Mutations in a nanobody directed at a thioredoxin domain-containing protein

A loop tryptophan, just ahead of two closely spaced cysteines, is the most distinctive residue of the site on this target, a thioredoxin domain-containing protein from Bacilli. The binder is a nanobody of 124 residues. All structures and binding outcomes here are computational estimates, and none has been measured.

Target sequence: MKSIVVYGAKWCSYCKKLENWLVDNEHNYEFKDIDNEVNNQELNTYDAHGIPFIIIKDNDTKHTIEGFNPEQIKNVINS

Starting nanobody: QVQLQESGGGLVQAGESLRLSCAASGGFSSLNILGWFRQAPGKEREFVASISAEDGTSYAMDFVKGRFTISRDNSKNTLYLQMNSLKPEDTAVYYCAALTGAMVSRKAEAYDYWGQGTQVTVSS

Folding the sequences together gives this model.
């Protein structure tokens, strides 16, 4: 079973677009708002260049995706 | 190939206003985020503000919030930075930058295209 975590912000247009896409495609996810300092520090540990930043975990495997990239998300989920 | 050209910099007194412009030309149809950075002497380039090409949503850092407004004119492919209530600490070279990925970023290394910069000097 895959879990999806999205790091983003309420002011981020692509983060809103990603959340809408995940809802429309019936994917559950956890949203971590980087305006919360703990979440921002977690994001910094990944050396991400921007938001949304997506982590998809499947048991022992972790995939990371930068930005709004539905094709890459679909490829990870369907693998 | 995208080309960015800043203009509107100059010397002003504290409390005055300036409007910076950034004209975008070339094959820029995939630009998703446009932004302003600045670099004061002896300091690293710092993010100031950005605006989304898609829906016009903008973000500005707290140190300029309420004083600087980022905007764009799609018909002219031009990005603006309206700078009000200028302070001596706003003195810097201001850079226009563009990001092609579908993300928002405050990190310079995420931006794909850069202008040459325009000097803004605010005297007390």
């Amino acid at each position: 079973m895959k879990s999806i975590v999205v790091y983003g912000a309420k002011w981020c247009s692509y983060c809103k677009k990603l959340e809408n896409w995940l809802v429309d495609n019936e994917h559950n996810y956890e949203f971590k708002d980087i305006d919360n300092e703990v979440n921002n520090q977690e994001l910094n540990t990944y050396d991400a260049h921007g938001i949304p930043f997506i982590i998809i975990k499947d048991n022992d495997t972790k995939h990371t995706i930068e930005g709004f990239n539905p094709e890459q998300i679909k490829n990870v989920i369907n693998s | 190939q995208v080309q960015l050209q800043e203009s509107g910099g100059g010397l002003v007194q504290a409390g005055e206003s300036l409007r910076l412009s950034c004209a975008a030309s070339g094959g820029f149809s995939s630009l998703n985020i446009l932004g302003w950075f600045r670099q004061a002497p002896g300091k690293e380039r710092e993010f100031v503000a950005s605006i989304s090409a898609e829906d016009g949503t903008s973000y500005a850092m707290d140190f300029v919030k309420g004083r600087f407004t980022i905007s764009r004119d799609n018909s002219k492919n031009t990005l603006y930075l309206q700078m009000n209530s200028l302070k001596p600490e706003d003195t810097a070279v201001y850079y226009c930058a563009a990001l092609t990925g579908a993300m928002v970023s405050r990190k310079a290394e995420a931006y794909d295209y850069w202008g040459q910069g325009t000097q803004v000097t605010v005297s007390s």

Numbering is sequential along each chain and follows no antibody scheme. In the starting model, the binder's CDR3 loop forms backbone hydrogen bonds from Ala102 to target Phe68 and from Val104 to target Ile51. CDR1 meets target Tyr14, and CDR2 reaches target Trp11 and Lys17. Each trial mutates the binder and is compared with the parent sequence, meaning the best design so far.

Trial 1 puts phenylalanine in place of Ser52, lysine in place of Glu54 and glutamate in place of Asp55, all in CDR2. Ser52 and Asp55 graze target Ser13, while Glu54 forms a salt bridge with target Lys17. With these mutations, predicted binding comes out weaker than for the parent sequence. Lys54 finds no stable partner, and binder Ile33 and Tyr59 lose their packing. Repulsion from target Lys17 may contribute, though no mutation is isolated.

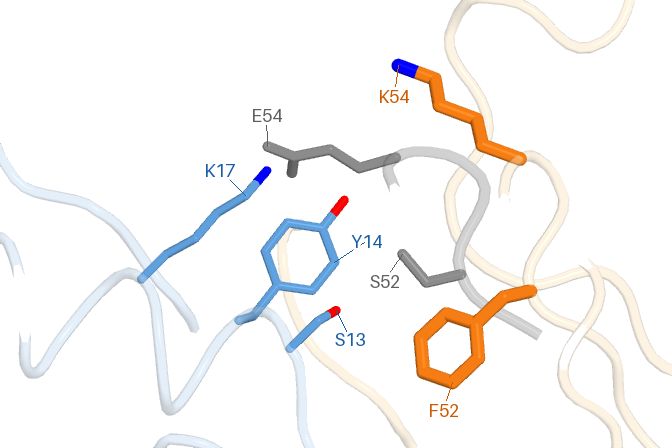
Phenylalanine in place of Ser52 and lysine in place of Glu54, with old side chains gray, new ones orange, and target Ser13, Tyr14 and Lys17 blue. Throughout, dashed lines are the polar contacts of just the one model drawn; a bond that most other predictions lack is treated as absent in the text.

Trial 2 puts isoleucine in place of Asp55, lysine in place of Val104 and arginine in place of Glu109. Asp55 lies near target Ser13, Val104 rests against target Trp11 and Cys12, and Glu109 against target His49. What these mutations produce is far weaker predicted binding. The nanobody can no longer be placed reliably. One plausible cause is the charge brought into the nonpolar spot that valine occupies.

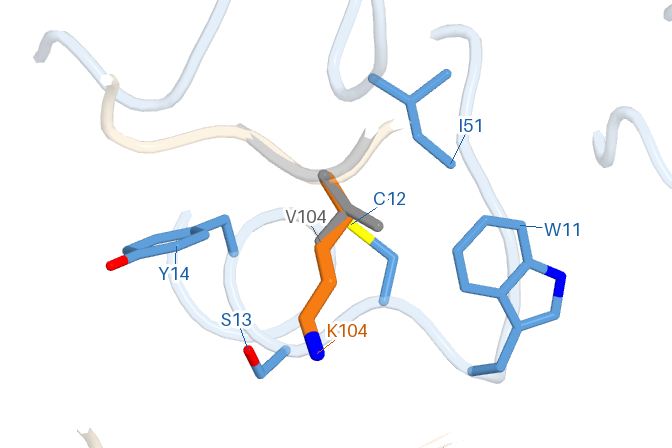
Lysine in place of Val104, near target Trp11, Cys12 and Ile51.

Trial 3 puts methionine in place of Lys107, a CDR3 residue that lies against target His49 and hydrogen bonds to the backbone of target Ala48. Judged against the parent sequence, the variant's predicted hold is neither firmer nor looser, and lysine stays. Methionine keeps the packing without the hydrogen bond, which suggests that the bond adds little.

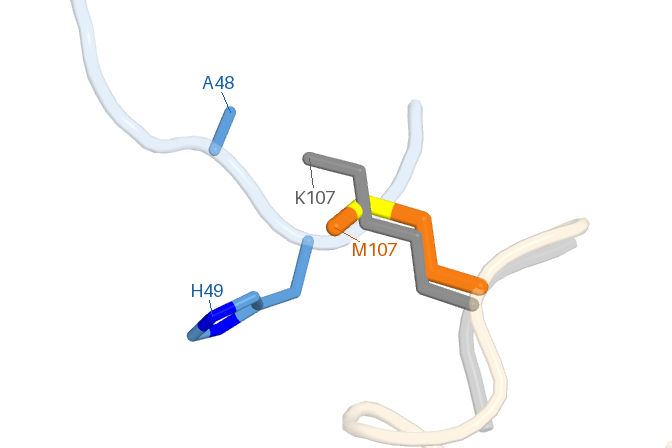
Methionine in place of Lys107, beside target Ala48 and His49.

Trial 4 puts serine in place of Gly101, tyrosine in place of Ala102 and methionine in place of Ser105, all in CDR3. Gly101 skims target Tyr14, Ala102 sits against target Tyr14 and Phe68, and Ser105 hydrogen bonds to the backbone of target His49. Against the parent sequence, the variant loses heavily on predicted affinity. No dependable bound arrangement emerges. All three side chains grow, so crowding is a possible explanation.

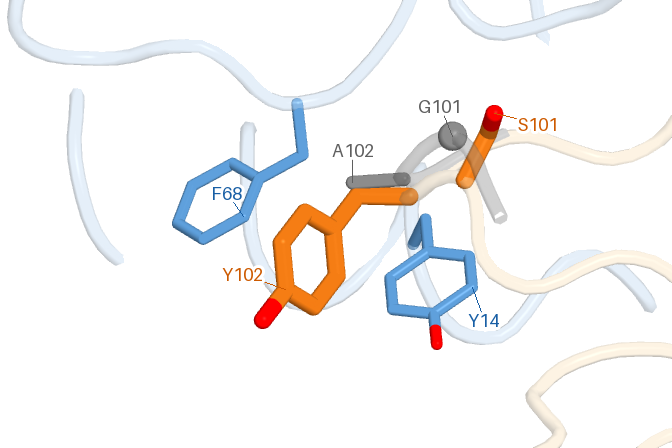
Tyrosine in place of Ala102 and serine in place of Gly101, with target Tyr14 and Phe68.

Trial 5 puts aspartate in place of Asn32, leucine in place of Ile33 and glutamate in place of Ala102. All three original residues contact target Tyr14, Asn32 with a hydrogen bond, and Ala102 also meets target Phe68. The modelled complex is likely tighter than with the parent sequence, and all three mutations are carried forward. Glu102 keeps alanine's contacts and adds a salt bridge to target Lys17. Asp32 packs against target Tyr14 and makes a backbone hydrogen bond to it, and binder Glu54 now touches that tyrosine too. Leu33 has no steady contact, and binder Met103 loosens from target Glu66. The salt bridge is an attractive explanation, but its share cannot be separated.

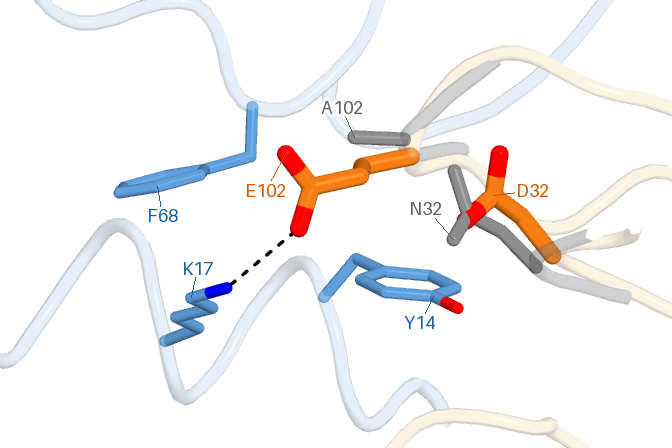
Glutamate in place of Ala102 and aspartate in place of Asn32, with target Tyr14, Lys17 and Phe68.

Trial 6 puts proline in place of Ser52, which now hydrogen bonds to target Ser13. Computed binding comes out about equal to that of the parent sequence, so serine stays. Proline settles against target Tyr14, while binder Asp32 and Glu54 lose packing. These changes may roughly cancel.

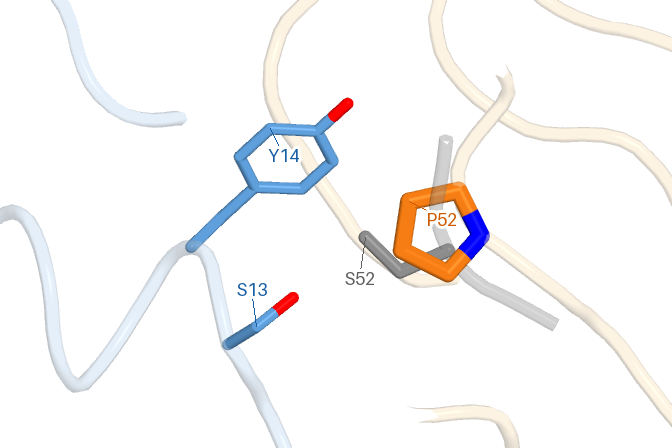
Proline in place of Ser52, beside target Ser13 and Tyr14.

Trial 7 puts isoleucine in place of Met103, a CDR3 residue that brushes target Tyr14, His49 through Pro52, Glu66 and Gly67. The mutation produces weaker predicted binding. Isoleucine no longer reaches target His49 or Pro52, and binder Glu54 loses its packing against target Lys17. A flexible, unbranched chain may follow this surface better.

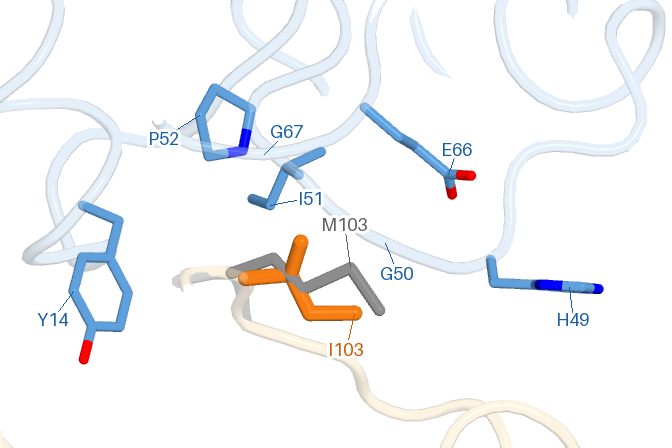
Isoleucine in place of Met103, among target Tyr14, His49 through Pro52, Glu66 and Gly67.

Trial 8 puts isoleucine in place of Arg106, which leans from CDR3 onto target Trp11. The variant's modelled hold is neither firmer nor looser than that of the parent sequence, and arginine is retained. Isoleucine makes no lasting contact, so the arginine's packing appears dispensable.

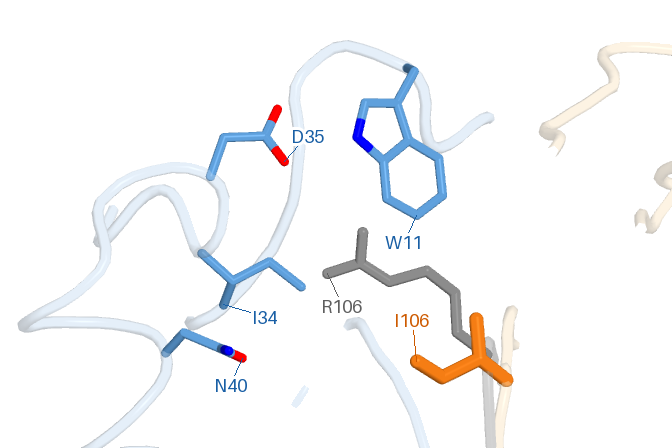
Isoleucine in place of Arg106, near target Trp11, Ile34, Asp35 and Asn40.

Trial 9 puts glutamate in place of Ser105, which hydrogen bonds to the backbone of target His49. Against the parent sequence, the variant loses by a wide margin on predicted affinity. This mutation alone leaves the model without a trustworthy complex. A long, charged side chain probably cannot fit where the small hydroxyl meets the target backbone.

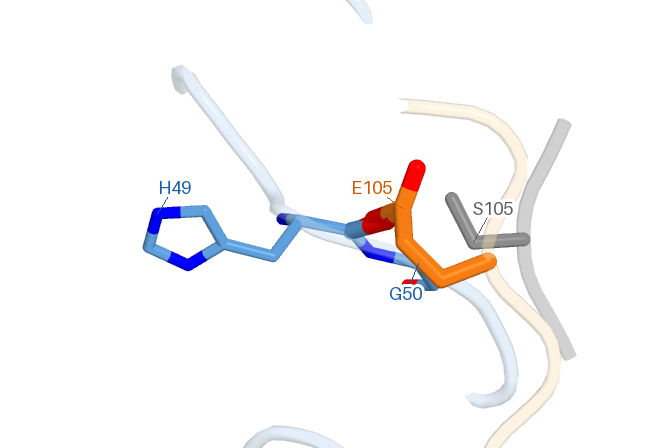
Glutamate in place of Ser105, beside target His49 and Gly50.

Trial 10 puts leucine in place of Ser52, the hydrogen bond partner of target Ser13. The modelled complex is likely looser than with the parent sequence. Leucine presses against target Ser13 and Tyr14, and binder Asp55 gains a bond to Ser13. Binder Asp32 changes how it bonds to the tyrosine, and binder Glu54 loses its packing. Leucine's bulk may disturb its neighbours at a greater cost than compact proline does.

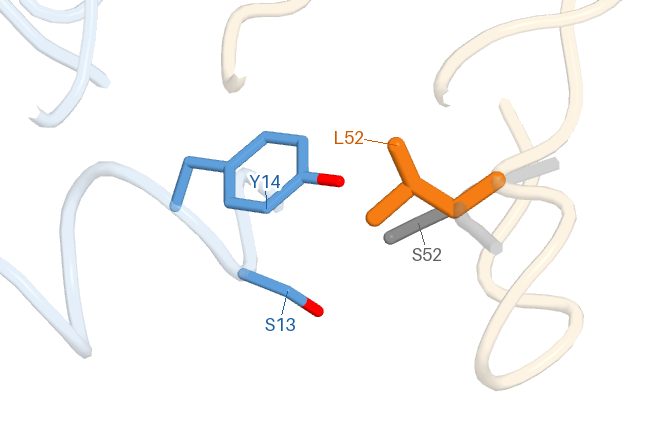
Leucine in place of Ser52, with target Ser13 and Tyr14.

Trial 11 puts valine in place of Asp32, the CDR1 residue that meets target Tyr14 through packing and a backbone hydrogen bond. With valine, predicted binding comes out weaker than for the parent sequence. The packing survives, but that bond disappears, as does the one from binder Ser52 to target Ser13. Binder Glu54 trades its packing for a hydrogen bond to the tyrosine. A short polar residue may support the local geometry better.

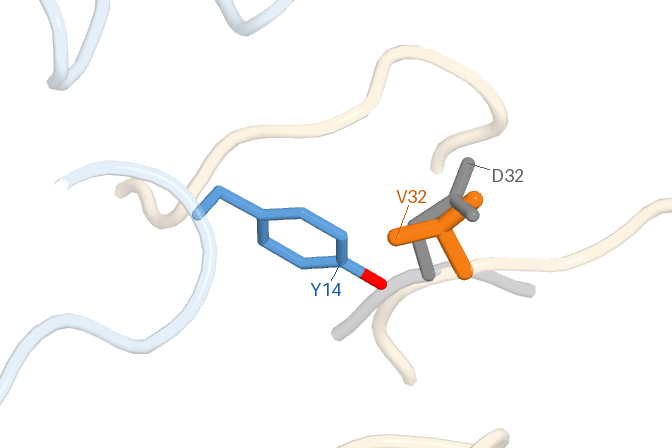
Valine in place of Asp32, beside target Tyr14.

Trial 12 puts phenylalanine in place of Met103, whose light contacts span target Tyr14, the His49 loop, Glu66 and Gly67. What this produces is weaker computed binding. The ring packs against target His49 and binder Val104 gains packing with target Ile51, but binder Asp32 and Ser52 lose their links to the target helix. As with isoleucine, a less adaptable shape may fit poorly.

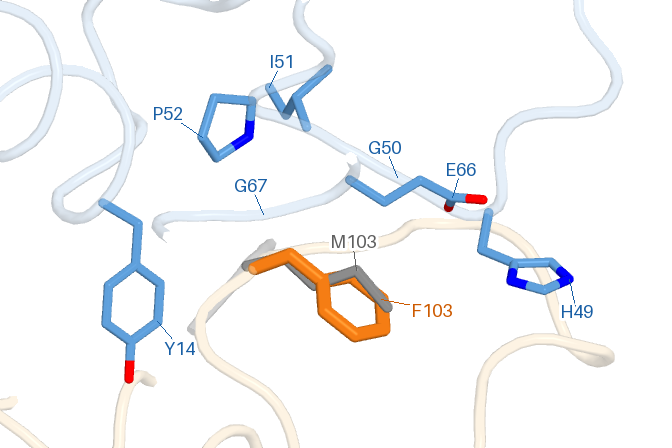
Phenylalanine in place of Met103, among target Tyr14, His49 through Pro52, Glu66 and Gly67.

Trial 13 puts leucine in place of Lys107, which contacts target Ala48 and His49. Judged against the parent sequence, the predicted hold is about the same, and lysine stays. Like methionine, leucine keeps only the His49 packing, so a positive charge seems unnecessary here.

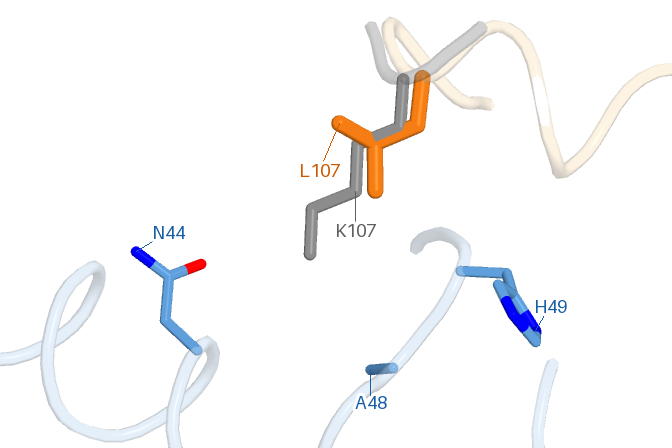
Leucine in place of Lys107, near target Asn44, Ala48 and His49.

Trial 14 puts leucine in place of Glu54, which lies against target Tyr14 and Lys17 and forms a salt bridge with the latter. Against the parent sequence, the variant wins on predicted affinity, and leucine is carried forward. It covers target Ser13, Tyr14 and Lys17. Nonpolar packing on this helix apparently outweighs the lost salt bridge, perhaps because binder Glu102 already pairs with the lysine.

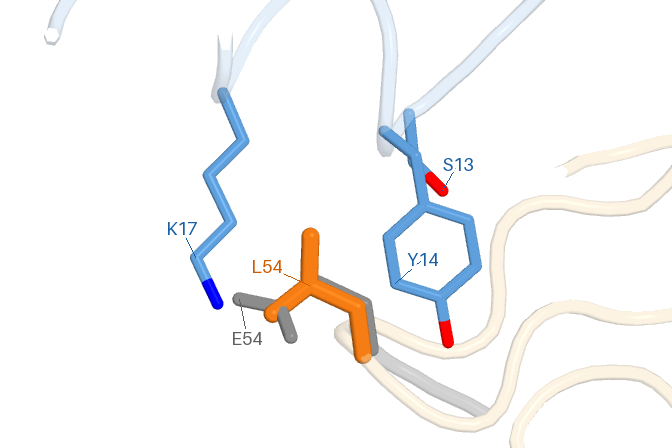
Leucine in place of Glu54, with target Ser13, Tyr14 and Lys17.

Trial 15 puts phenylalanine in place of Leu54, tryptophan in place of Tyr59 and glycine in place of Ser105. The original residues touch the target's Tyr14 helix, Trp11 and His49 backbone, respectively. The modelled complex is likely far looser than with the parent sequence. Trp59 still meets target Trp11, but Phe54 has no steady contact and Gly105 only grazes the target. Binder Met103 and Arg106 gain contacts with the His49 loop, while binder Asp32, Ser52 and Val104 each lose one elsewhere. Removing the serine hydroxyl may let CDR3 shift, though the other mutations could contribute.

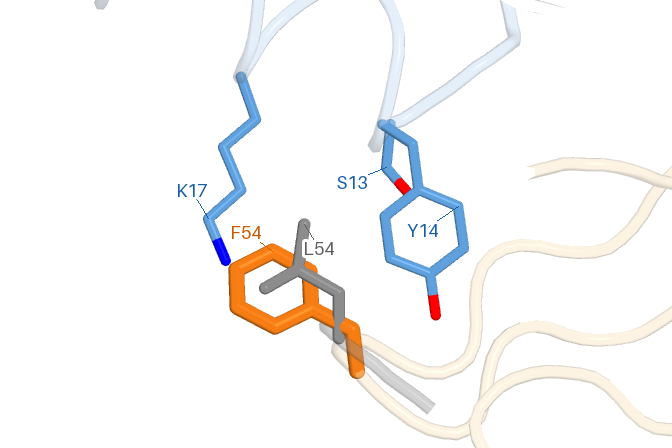
Phenylalanine in place of Leu54, with target Ser13, Tyr14 and Lys17.

Trial 16 puts glutamate in place of Asp32, which packs against and bonds to target Tyr14. Predicted binding comes out weaker than for the parent sequence. Glutamate keeps those contacts and adds a hydrogen bond to the tyrosine, and binder Met103 regains packing with target Glu66. The contacts do not explain the loss.

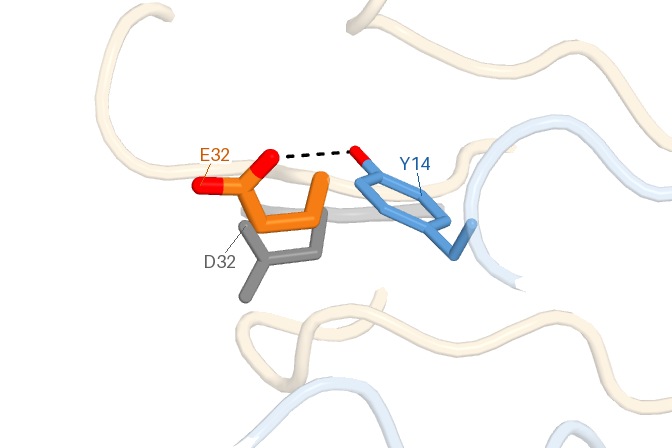
Glutamate in place of Asp32, beside target Tyr14.

Trial 17 puts tyrosine in place of Leu54, which covers target Ser13, Tyr14 and Lys17. The mutation leaves predicted binding essentially unaltered, and leucine stays. Tyrosine covers the same residues and adds a backbone hydrogen bond to target Tyr14. An aromatic ring therefore seems acceptable here, which cautions against blaming phenylalanine alone in trial 15.

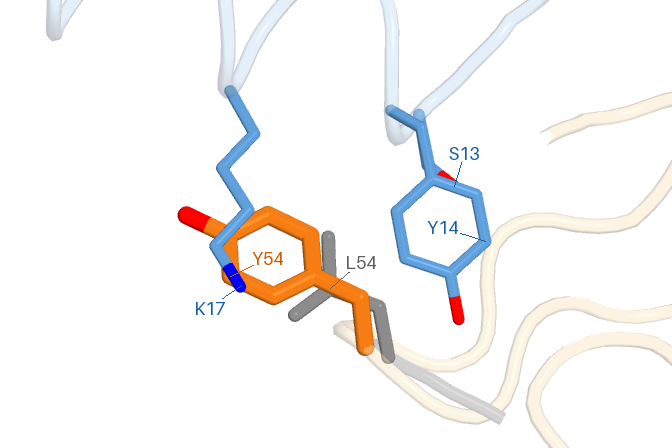
Tyrosine in place of Leu54, with target Ser13, Tyr14 and Lys17.

Trial 18 puts isoleucine in place of Val104, aspartate in place of Ser105 and valine in place of Ala110, all in CDR3. Val104 contacts target Trp11, Cys12 and Ile51, and the other two contact target His49. Against the parent sequence, the variant loses heavily on predicted affinity. The model finds no reliable binding position. Aspartate is a likely contributor, given the effect of glutamate at 105, but it is not tested alone.

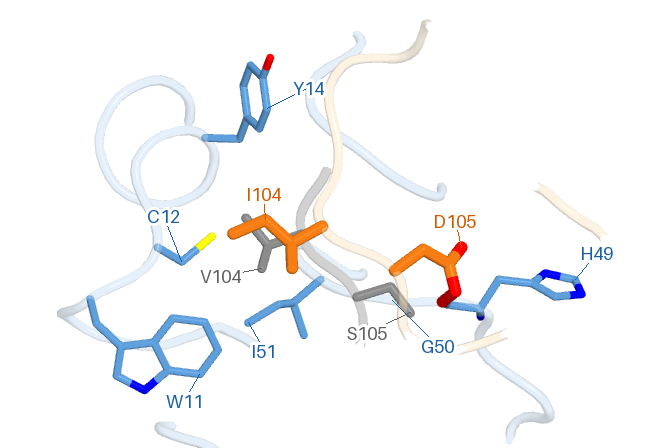
Isoleucine in place of Val104 and aspartate in place of Ser105, near target Trp11, Cys12, His49 and Ile51.

The best design overall comes from trial 14. It carries the new residues Asp32, Leu33, Leu54 and Glu102, and is predicted to bind far better than the starting nanobody, with a confidently modelled interface.

Final nanobody: QVQLQESGGGLVQAGESLRLSCAASGGFSSLDLLGWFRQAPGKEREFVASISALDGTSYAMDFVKGRFTISRDNSKNTLYLQMNSLKPEDTAVYYCAALTGEMVSRKAEAYDYWGQGTQVTVSS

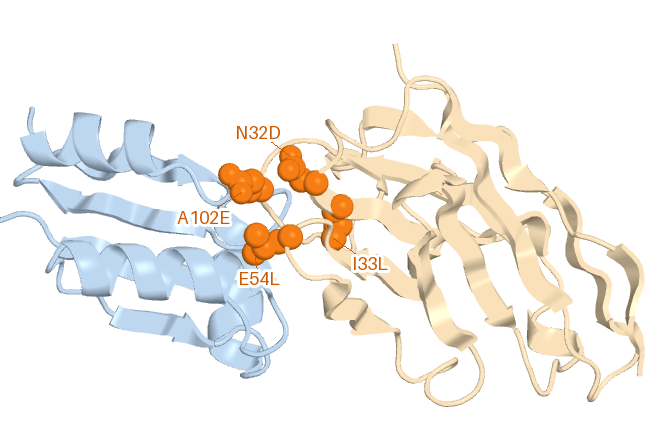
The whole final complex, with the target pale blue, the binder pale orange and the side chains that differ from the start as orange spheres.

The predictions favor a binder whose CDR3 bonds to the target backbone, with Glu102 at target Phe68, Val104 at target Ile51 and Ser105 at target His49. A small hydroxyl side chain at 105 is the clearest preference, since every variant lacking serine fares far worse, although only glutamate is tested alone. Flexible methionine is preferred at 103 over isoleucine or phenylalanine. An acid at 102 facing target Lys17, and a small nonpolar residue at 104 against target Trp11 and Cys12, are supported only by combined mutations.

Along the target helix, the predictions favor aspartate over valine or glutamate at binder position 32, compact serine or proline at 52, and leucine or tyrosine for packing at 54. Binder Tyr59 stays against target Trp11, while positions 106 and 107 accept nonpolar replacements without gain. The models argue against bulk at 52 and any replacement of Ser105, and, less certainly, against lysine at 54 or 104.